# Mutating a nanobody against a Roadblock/LC7 family protein

The starting design is a 125-residue nanobody (VHH) aimed at a Roadblock/LC7 family protein from Myxococcota.

Target: MFKEQIQKVVDALGNGYGGIIMGLDGIAVDSYVRDSGGFDINIVTMEFSFILTQVTKAAETLKIGGLEELVVKAEQLVLVMRMINEQYFLAVALPPDGNLGKCRFLMRLTAPKLLSELI

Starting nanobody: QVQLQESGGGLVQAGGSLRLSCAASGRLDSRYSMGWFRKAPGKEREFVAAIDFADGSTYYADSVKGRFAFSRDNAKNTVYLQMNSLKPEDTAVYYCVAVAERGGSSYYGYVDVYWGQGTQVTVSS

Numbering runs sequentially along each chain, with no antibody scheme. All structures and changes in binding are computed, not measured.

The nanobody lays framework residues F37 and F47, plus A50 of CDR2, against a target helix bearing F105, L106 and L109. CDR1 hydrogen-bonds to target R108, while CDR3 reaches toward the target strand around R82 and I84. Each step mutates the parent, meaning the best nanobody so far.

## Step 1: Y32→N + E101→L

Y32 in CDR1 grazes target R108. E101 in CDR3 forms salt bridges with target R82 and R108, though it also lies against the like-charged E68.

Against the parent, the pair is predicted to leave a far poorer binder. N32 still grazes target R108, L101 only brushes target E68, and binder V99 loses its backbone hydrogen bond. Losing both salt bridges probably outweighs any relief from repulsion.

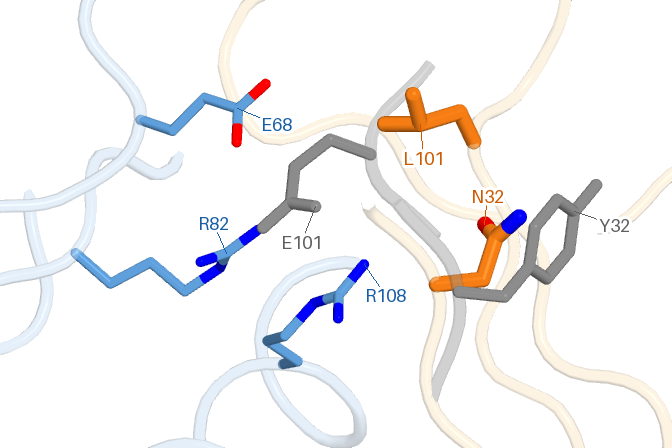
E101→L and Y32→N near target E68, R82 and R108, with old side chains gray, new ones orange and target residues blue. These views use one predicted model apiece and draw its polar contacts as dashes; the text goes by what most predictions agree on, which may be fewer bonds.

## Step 2: V97→M + Y110→I

Both sit in CDR3, where V97 lightly touches target F105 and L109, and Y110 rests on target I84.

Set against the parent, this variant's predicted binding is far inferior. No reliable pose emerges, so there are no contacts to show which mutation is responsible.

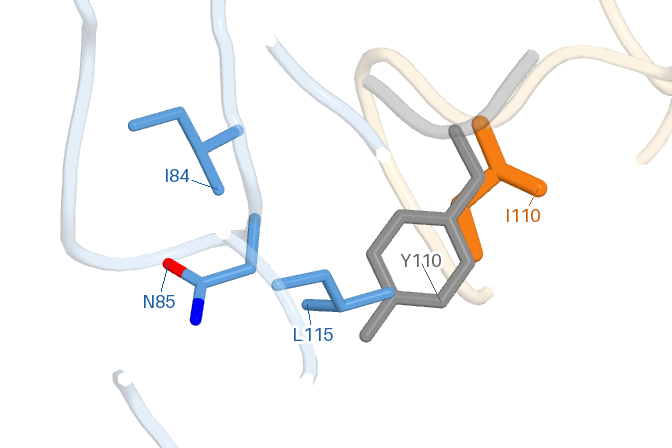
Y110→I near target I84, N85 and L115.

## Step 3: E101→Y + Y107→N

E101 pairs with the two target arginines, and Y107 in CDR3 leans on target E86.

Modeling suggests that the nanobody loses a great deal of affinity. Its placement becomes uncertain. Removal of the acid, shared with step 1, is a plausible cause, but the lost ring at 107 could matter too.

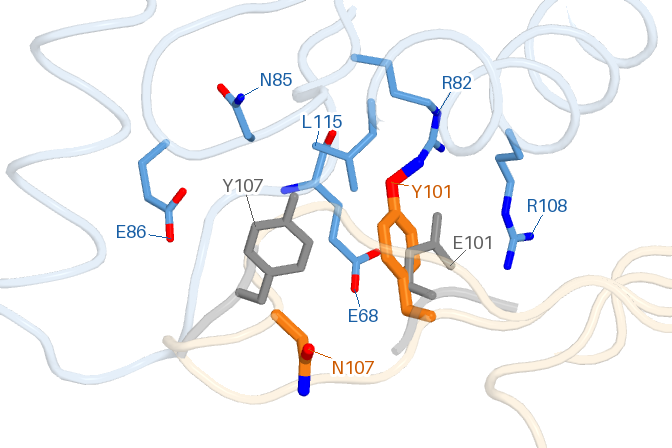
E101→Y and Y107→N near target E68, R82, E86 and R108.

## Step 4: Y107→F + V111→E

Y107 contacts target E86, while V111 in CDR3 sits against target P112.

The mutations are predicted to leave a much poorer binder, with no dependable pose. Phenylalanine drops only a hydroxyl, so a charge facing the nonpolar proline is the more obvious suspect, though neither is tested alone.

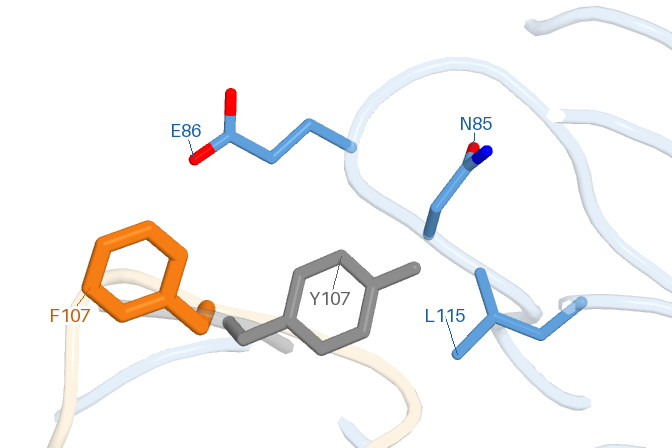
Y107→F near target N85, E86 and L115.

## Step 5: V99→T + V111→W

V99 in CDR3 contacts target F105, R108 and L109, and its backbone hydrogen-bonds to that arginine. V111 touches target P112.

Computed binding falls far below the parent's, and the model cannot settle on a pose. Threonine adds polarity to a greasy patch, and tryptophan may be too large beside the proline.

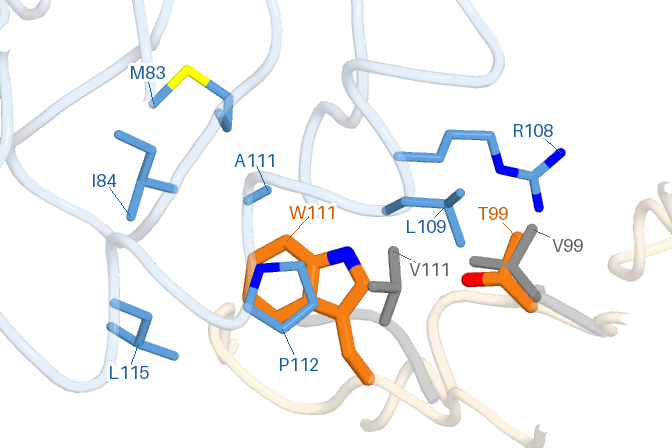
V111→W and V99→T near target R108, L109, P112 and L115.

## Step 6: Y59→H + V113→F

Y59 in CDR2 covers target G101 and K102, and V113 in CDR3 meets target L109.

Modeling suggests a large loss of affinity. Again there is no trustworthy pose. Crowding by phenylalanine against the helix is possible, but only a guess.

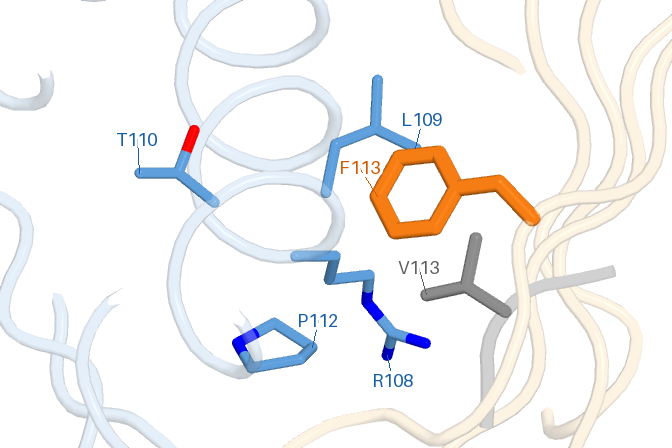
V113→F near target R108, L109 and P112.

## Step 7: A100→G + Y108→S

These CDR3 residues make only glancing contacts, A100 with target R108, and Y108 with target N85 and E86.

The pair is predicted to leave a better binder and becomes the parent. G100 has no stable contact, while S108 nestles against target G66. Binder W115 gains contact with target L109 as binder V99 loses it, along with its backbone hydrogen bond. Smaller residues may let the loop settle differently.

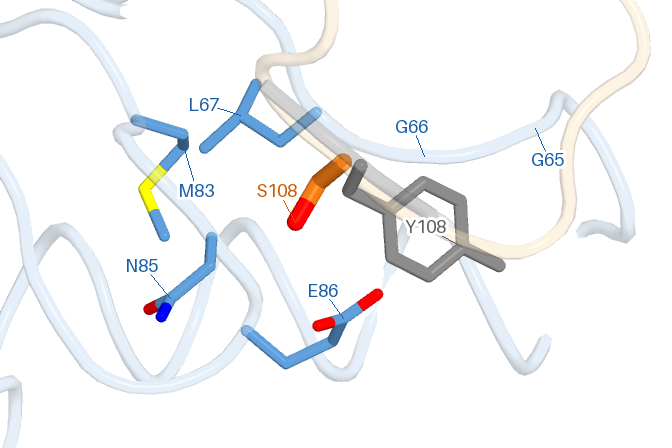
Y108→S near target G66, L67, N85 and E86.

## Step 8: Y32→W + Y59→S

Y32 now has no consistent target contact, and Y59 lies over target G101 and K102.

This variant's predicted binding is superior to the parent's, so both mutations carry forward. W32 skims target R108, and S59 keeps only the glycine contact. Binder Y60 gains a backbone hydrogen bond to target N99, and binder F37 and V97 engage target L106 and F105 respectively, although the W115 contact goes. Trimming position 59 may let this face approach more closely.

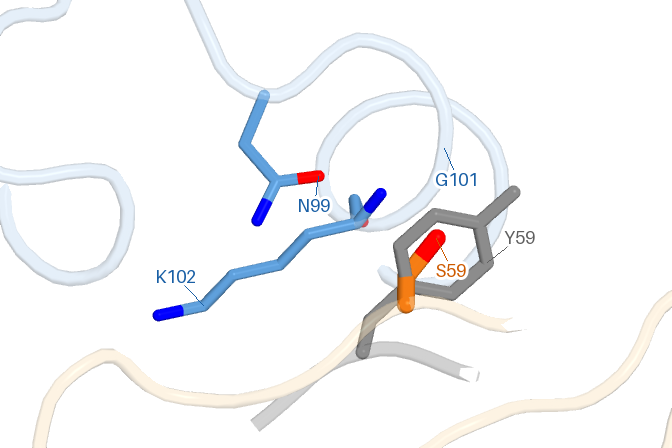
Y59→S near target N99, G101 and K102.

## Step 9: G35→L + S108→L

G35 in CDR1 is just within reach of target F105. S108 contacts target G66 and hydrogen-bonds to the backbone of target L67.

Modeling suggests that much affinity is lost. The nanobody adopts a different pose, with L35 against target K102 and F105, and L108 brushing target R104. Added bulk or the missing hydroxyl could have dislodged it.

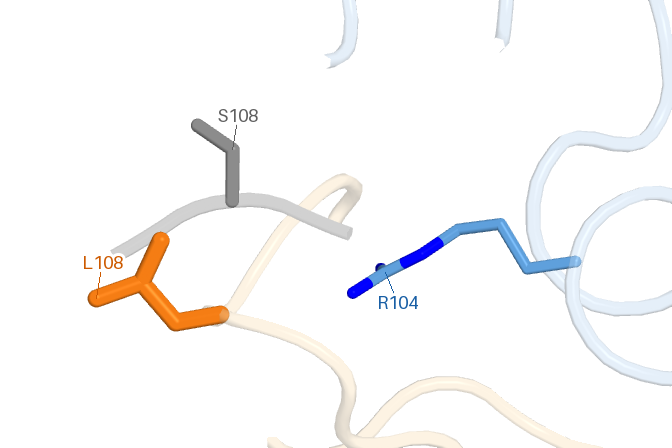
S108→L near target R104, with the old binder laid onto the new pose.

## Step 10: R31→K + V111→A

R31 in CDR1 forms a salt bridge with target E68 and a backbone hydrogen bond to target R108. V111 rests on target P112.

The mutations are predicted to leave a better binder, which becomes the parent. K31 keeps only the backbone bond, and A111 hardly touches the proline. The gains lie elsewhere: binder S106 meets target G66, binder S108 hydrogen-bonds to target R82, and binder E101 is no longer close to target E68. Although binder V99 gives up some contacts, CDR3 seems better seated.

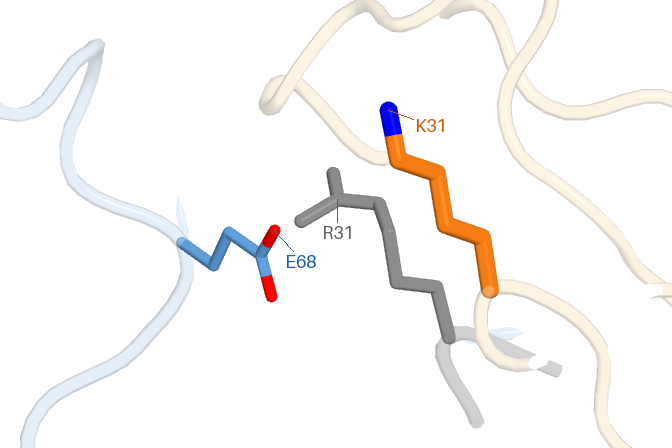
R31→K near target E68.

## Step 11: E101→D + Y107→S

E101 bridges target R82 and R108, and Y107 now spreads across target M83, N85 and E86.

Predicted binding is inferior to the parent's. Neither new residue holds a contact, and binder S106 and S108 lose contacts too. Aspartate keeps the charge but may be too short to reach the arginines, while serine cannot cover the ring's surface.

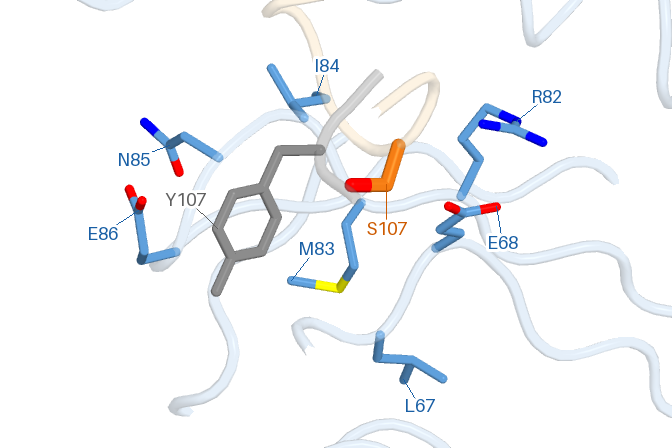
Y107→S near target M83, N85 and E86.

## Step 12: G100→R + A111→T

G100 and A111 only skirt target R108 and P112, respectively.

Modeling suggests a steep drop in affinity. T111 gains a hydrogen bond to the backbone of target R108, and R100 grazes that residue. However, binder S106, Y107 and S108 all lose contacts, and binder E101 returns to target E68. Extra bulk, or a positive charge near the target's arginines, may unseat the loop.

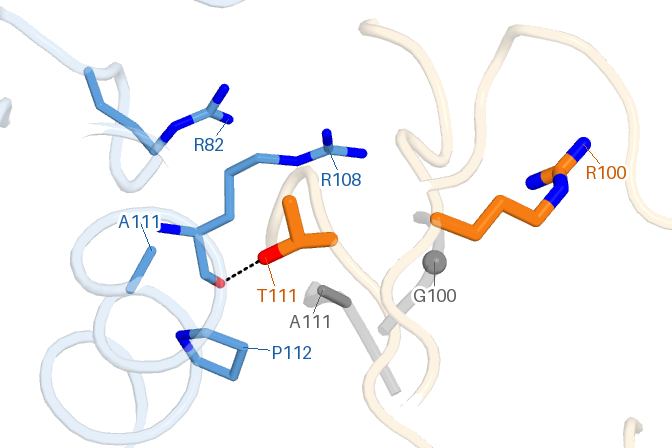
A111→T and G100→R near target R82, R108 and P112.

## Step 13: S33→G + S108→G

S33 in CDR1 touches target F105 and hydrogen-bonds to target R108. S108 hydrogen-bonds to target R82 and pairs backbone to backbone with target M83.

The pair is predicted to leave a far poorer binder. G33 only brushes its former partners, and G108 ends up faintly touching target L115. Removing two bonding hydroxyls, and adding flexibility, probably explains the loss.

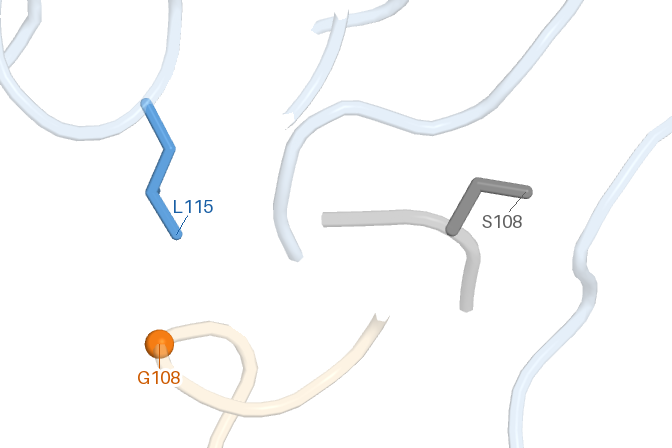
S108→G near target L115, with the old binder laid onto the new pose.

## Step 14: S108→Y + Y110→S

S108 is bonded to target R82 and M83, while Y110 now lies on target N85 and L115.

This variant's computed binding is inferior to the parent's. Y108 spreads over target G66, L67, M83, N85 and E86 but lacks serine's hydrogen bonds. S110 scarcely reaches target L115, and binder E101 loses its bridge to target R108. Broad packing at 108 apparently cannot make up for these losses.

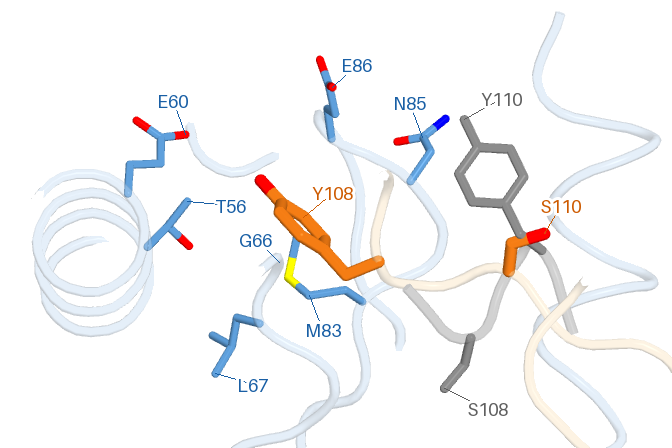
S108→Y and Y110→S near target G66, L67, M83 and N85, with the old binder laid onto the new pose.

## Step 15: Y107→S + S108→K

Y107 covers target M83, N85 and E86, next to the hydrogen bonds S108 makes with target R82 and M83.

Modeling suggests that affinity falls sharply. Neither replacement keeps a steady contact, and binder G109 loses its backbone bond to target I84. Lysine may be both too long and repelled by target R82.

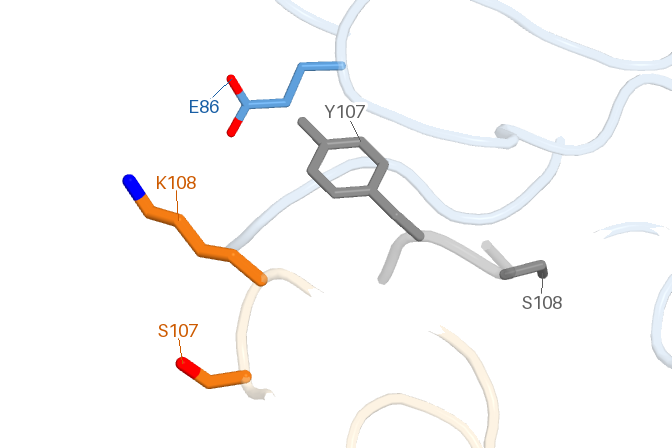
S108→K and Y107→S near target E86, with the old binder laid onto the new pose.

## Step 16: Y107→D + S108→E

The same two residues, which hold CDR3 along target R82 to E86, become acids.

The mutations are predicted to leave a much poorer binder. Both lose contact, and the bond from binder G109 to target I84 again breaks. Target E86 may repel the aspartate. Since both charges at 108 accompany a loss, fit may matter more than charge, though each variant also removes Y107.

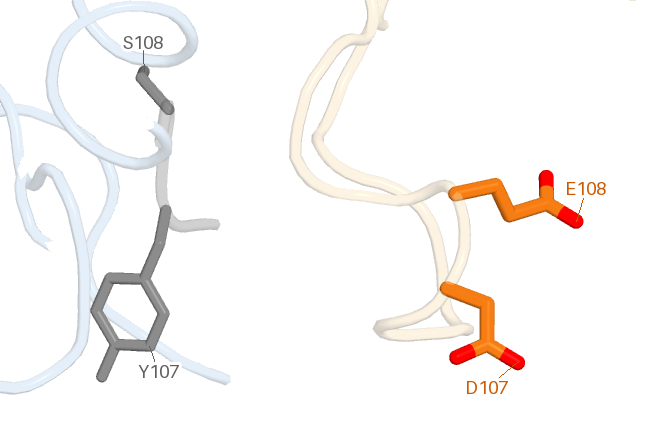
S108→E and Y107→D, with the old binder laid onto the new pose and no target residue close enough to draw.

## Step 17: K31→E + S106→K

The backbone of K31 bonds to target R108. S106 in CDR3 touches target G66 and E68 and hydrogen-bonds to the glycine's backbone.

Predicted binding is inferior to the parent's. E31 keeps the backbone bond but brings negative charge near target E68, while K106 retains only the packing against target G66. Repulsion and the lost hydrogen bond could both contribute.

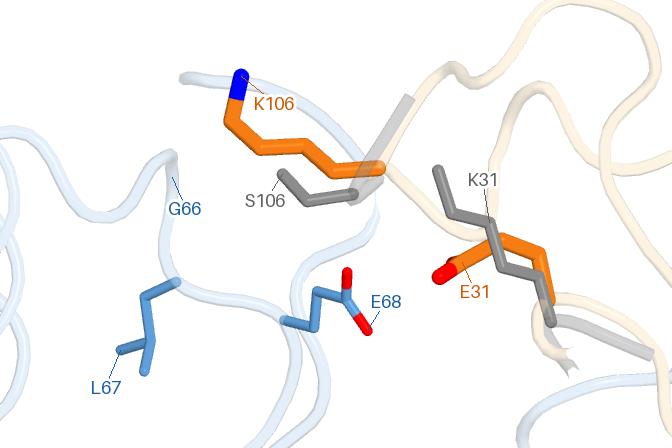
S106→K and K31→E near target G66, L67 and E68.

## What this target wants

The best design comes from step 10 and carries R31→K + Y32→W + Y59→S + A100→G + Y108→S + V111→A. It is predicted to bind far better than the start, with a confidently modeled interface.

Final nanobody: QVQLQESGGGLVQAGGSLRLSCAASGRLDSKWSMGWFRKAPGKEREFVAAIDFADGSTSYADSVKGRFAFSRDNAKNTVYLQMNSLKPEDTAVYYCVAVGERGGSSYSGYADVYWGQGTQVTVSS

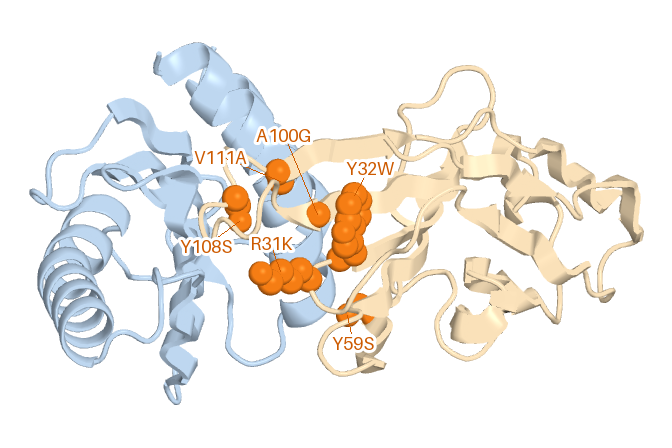
The whole final complex, with the target pale blue, the binder pale orange and side chains that differ from the start as orange spheres.

Mutations always came in pairs, so individual preferences are inferences. The predictions favor a nonpolar face, made of binder F37, F47, A50, V97, V99 and V113, over target F105, L106 and L109. They favor a full-length glutamate at binder 101 between target R82 and R108, with binder S33 also bonding to the latter. Binder D52, never varied, pairs with target R104.

In CDR3, the favored arrangement has serines at 106 and 108 bonding to target G66 and R82, tyrosines at 107 and 110 providing packing, and the backbone of 108 and 109 paired with target M83 and I84. Small residues appear to suit binder 59, 100 and 111. The predictions argue against bulk at binder 35, charge at 107 or 108, an acid at 31 near target E68, and any new contact that costs CDR3 its hold on the target strand.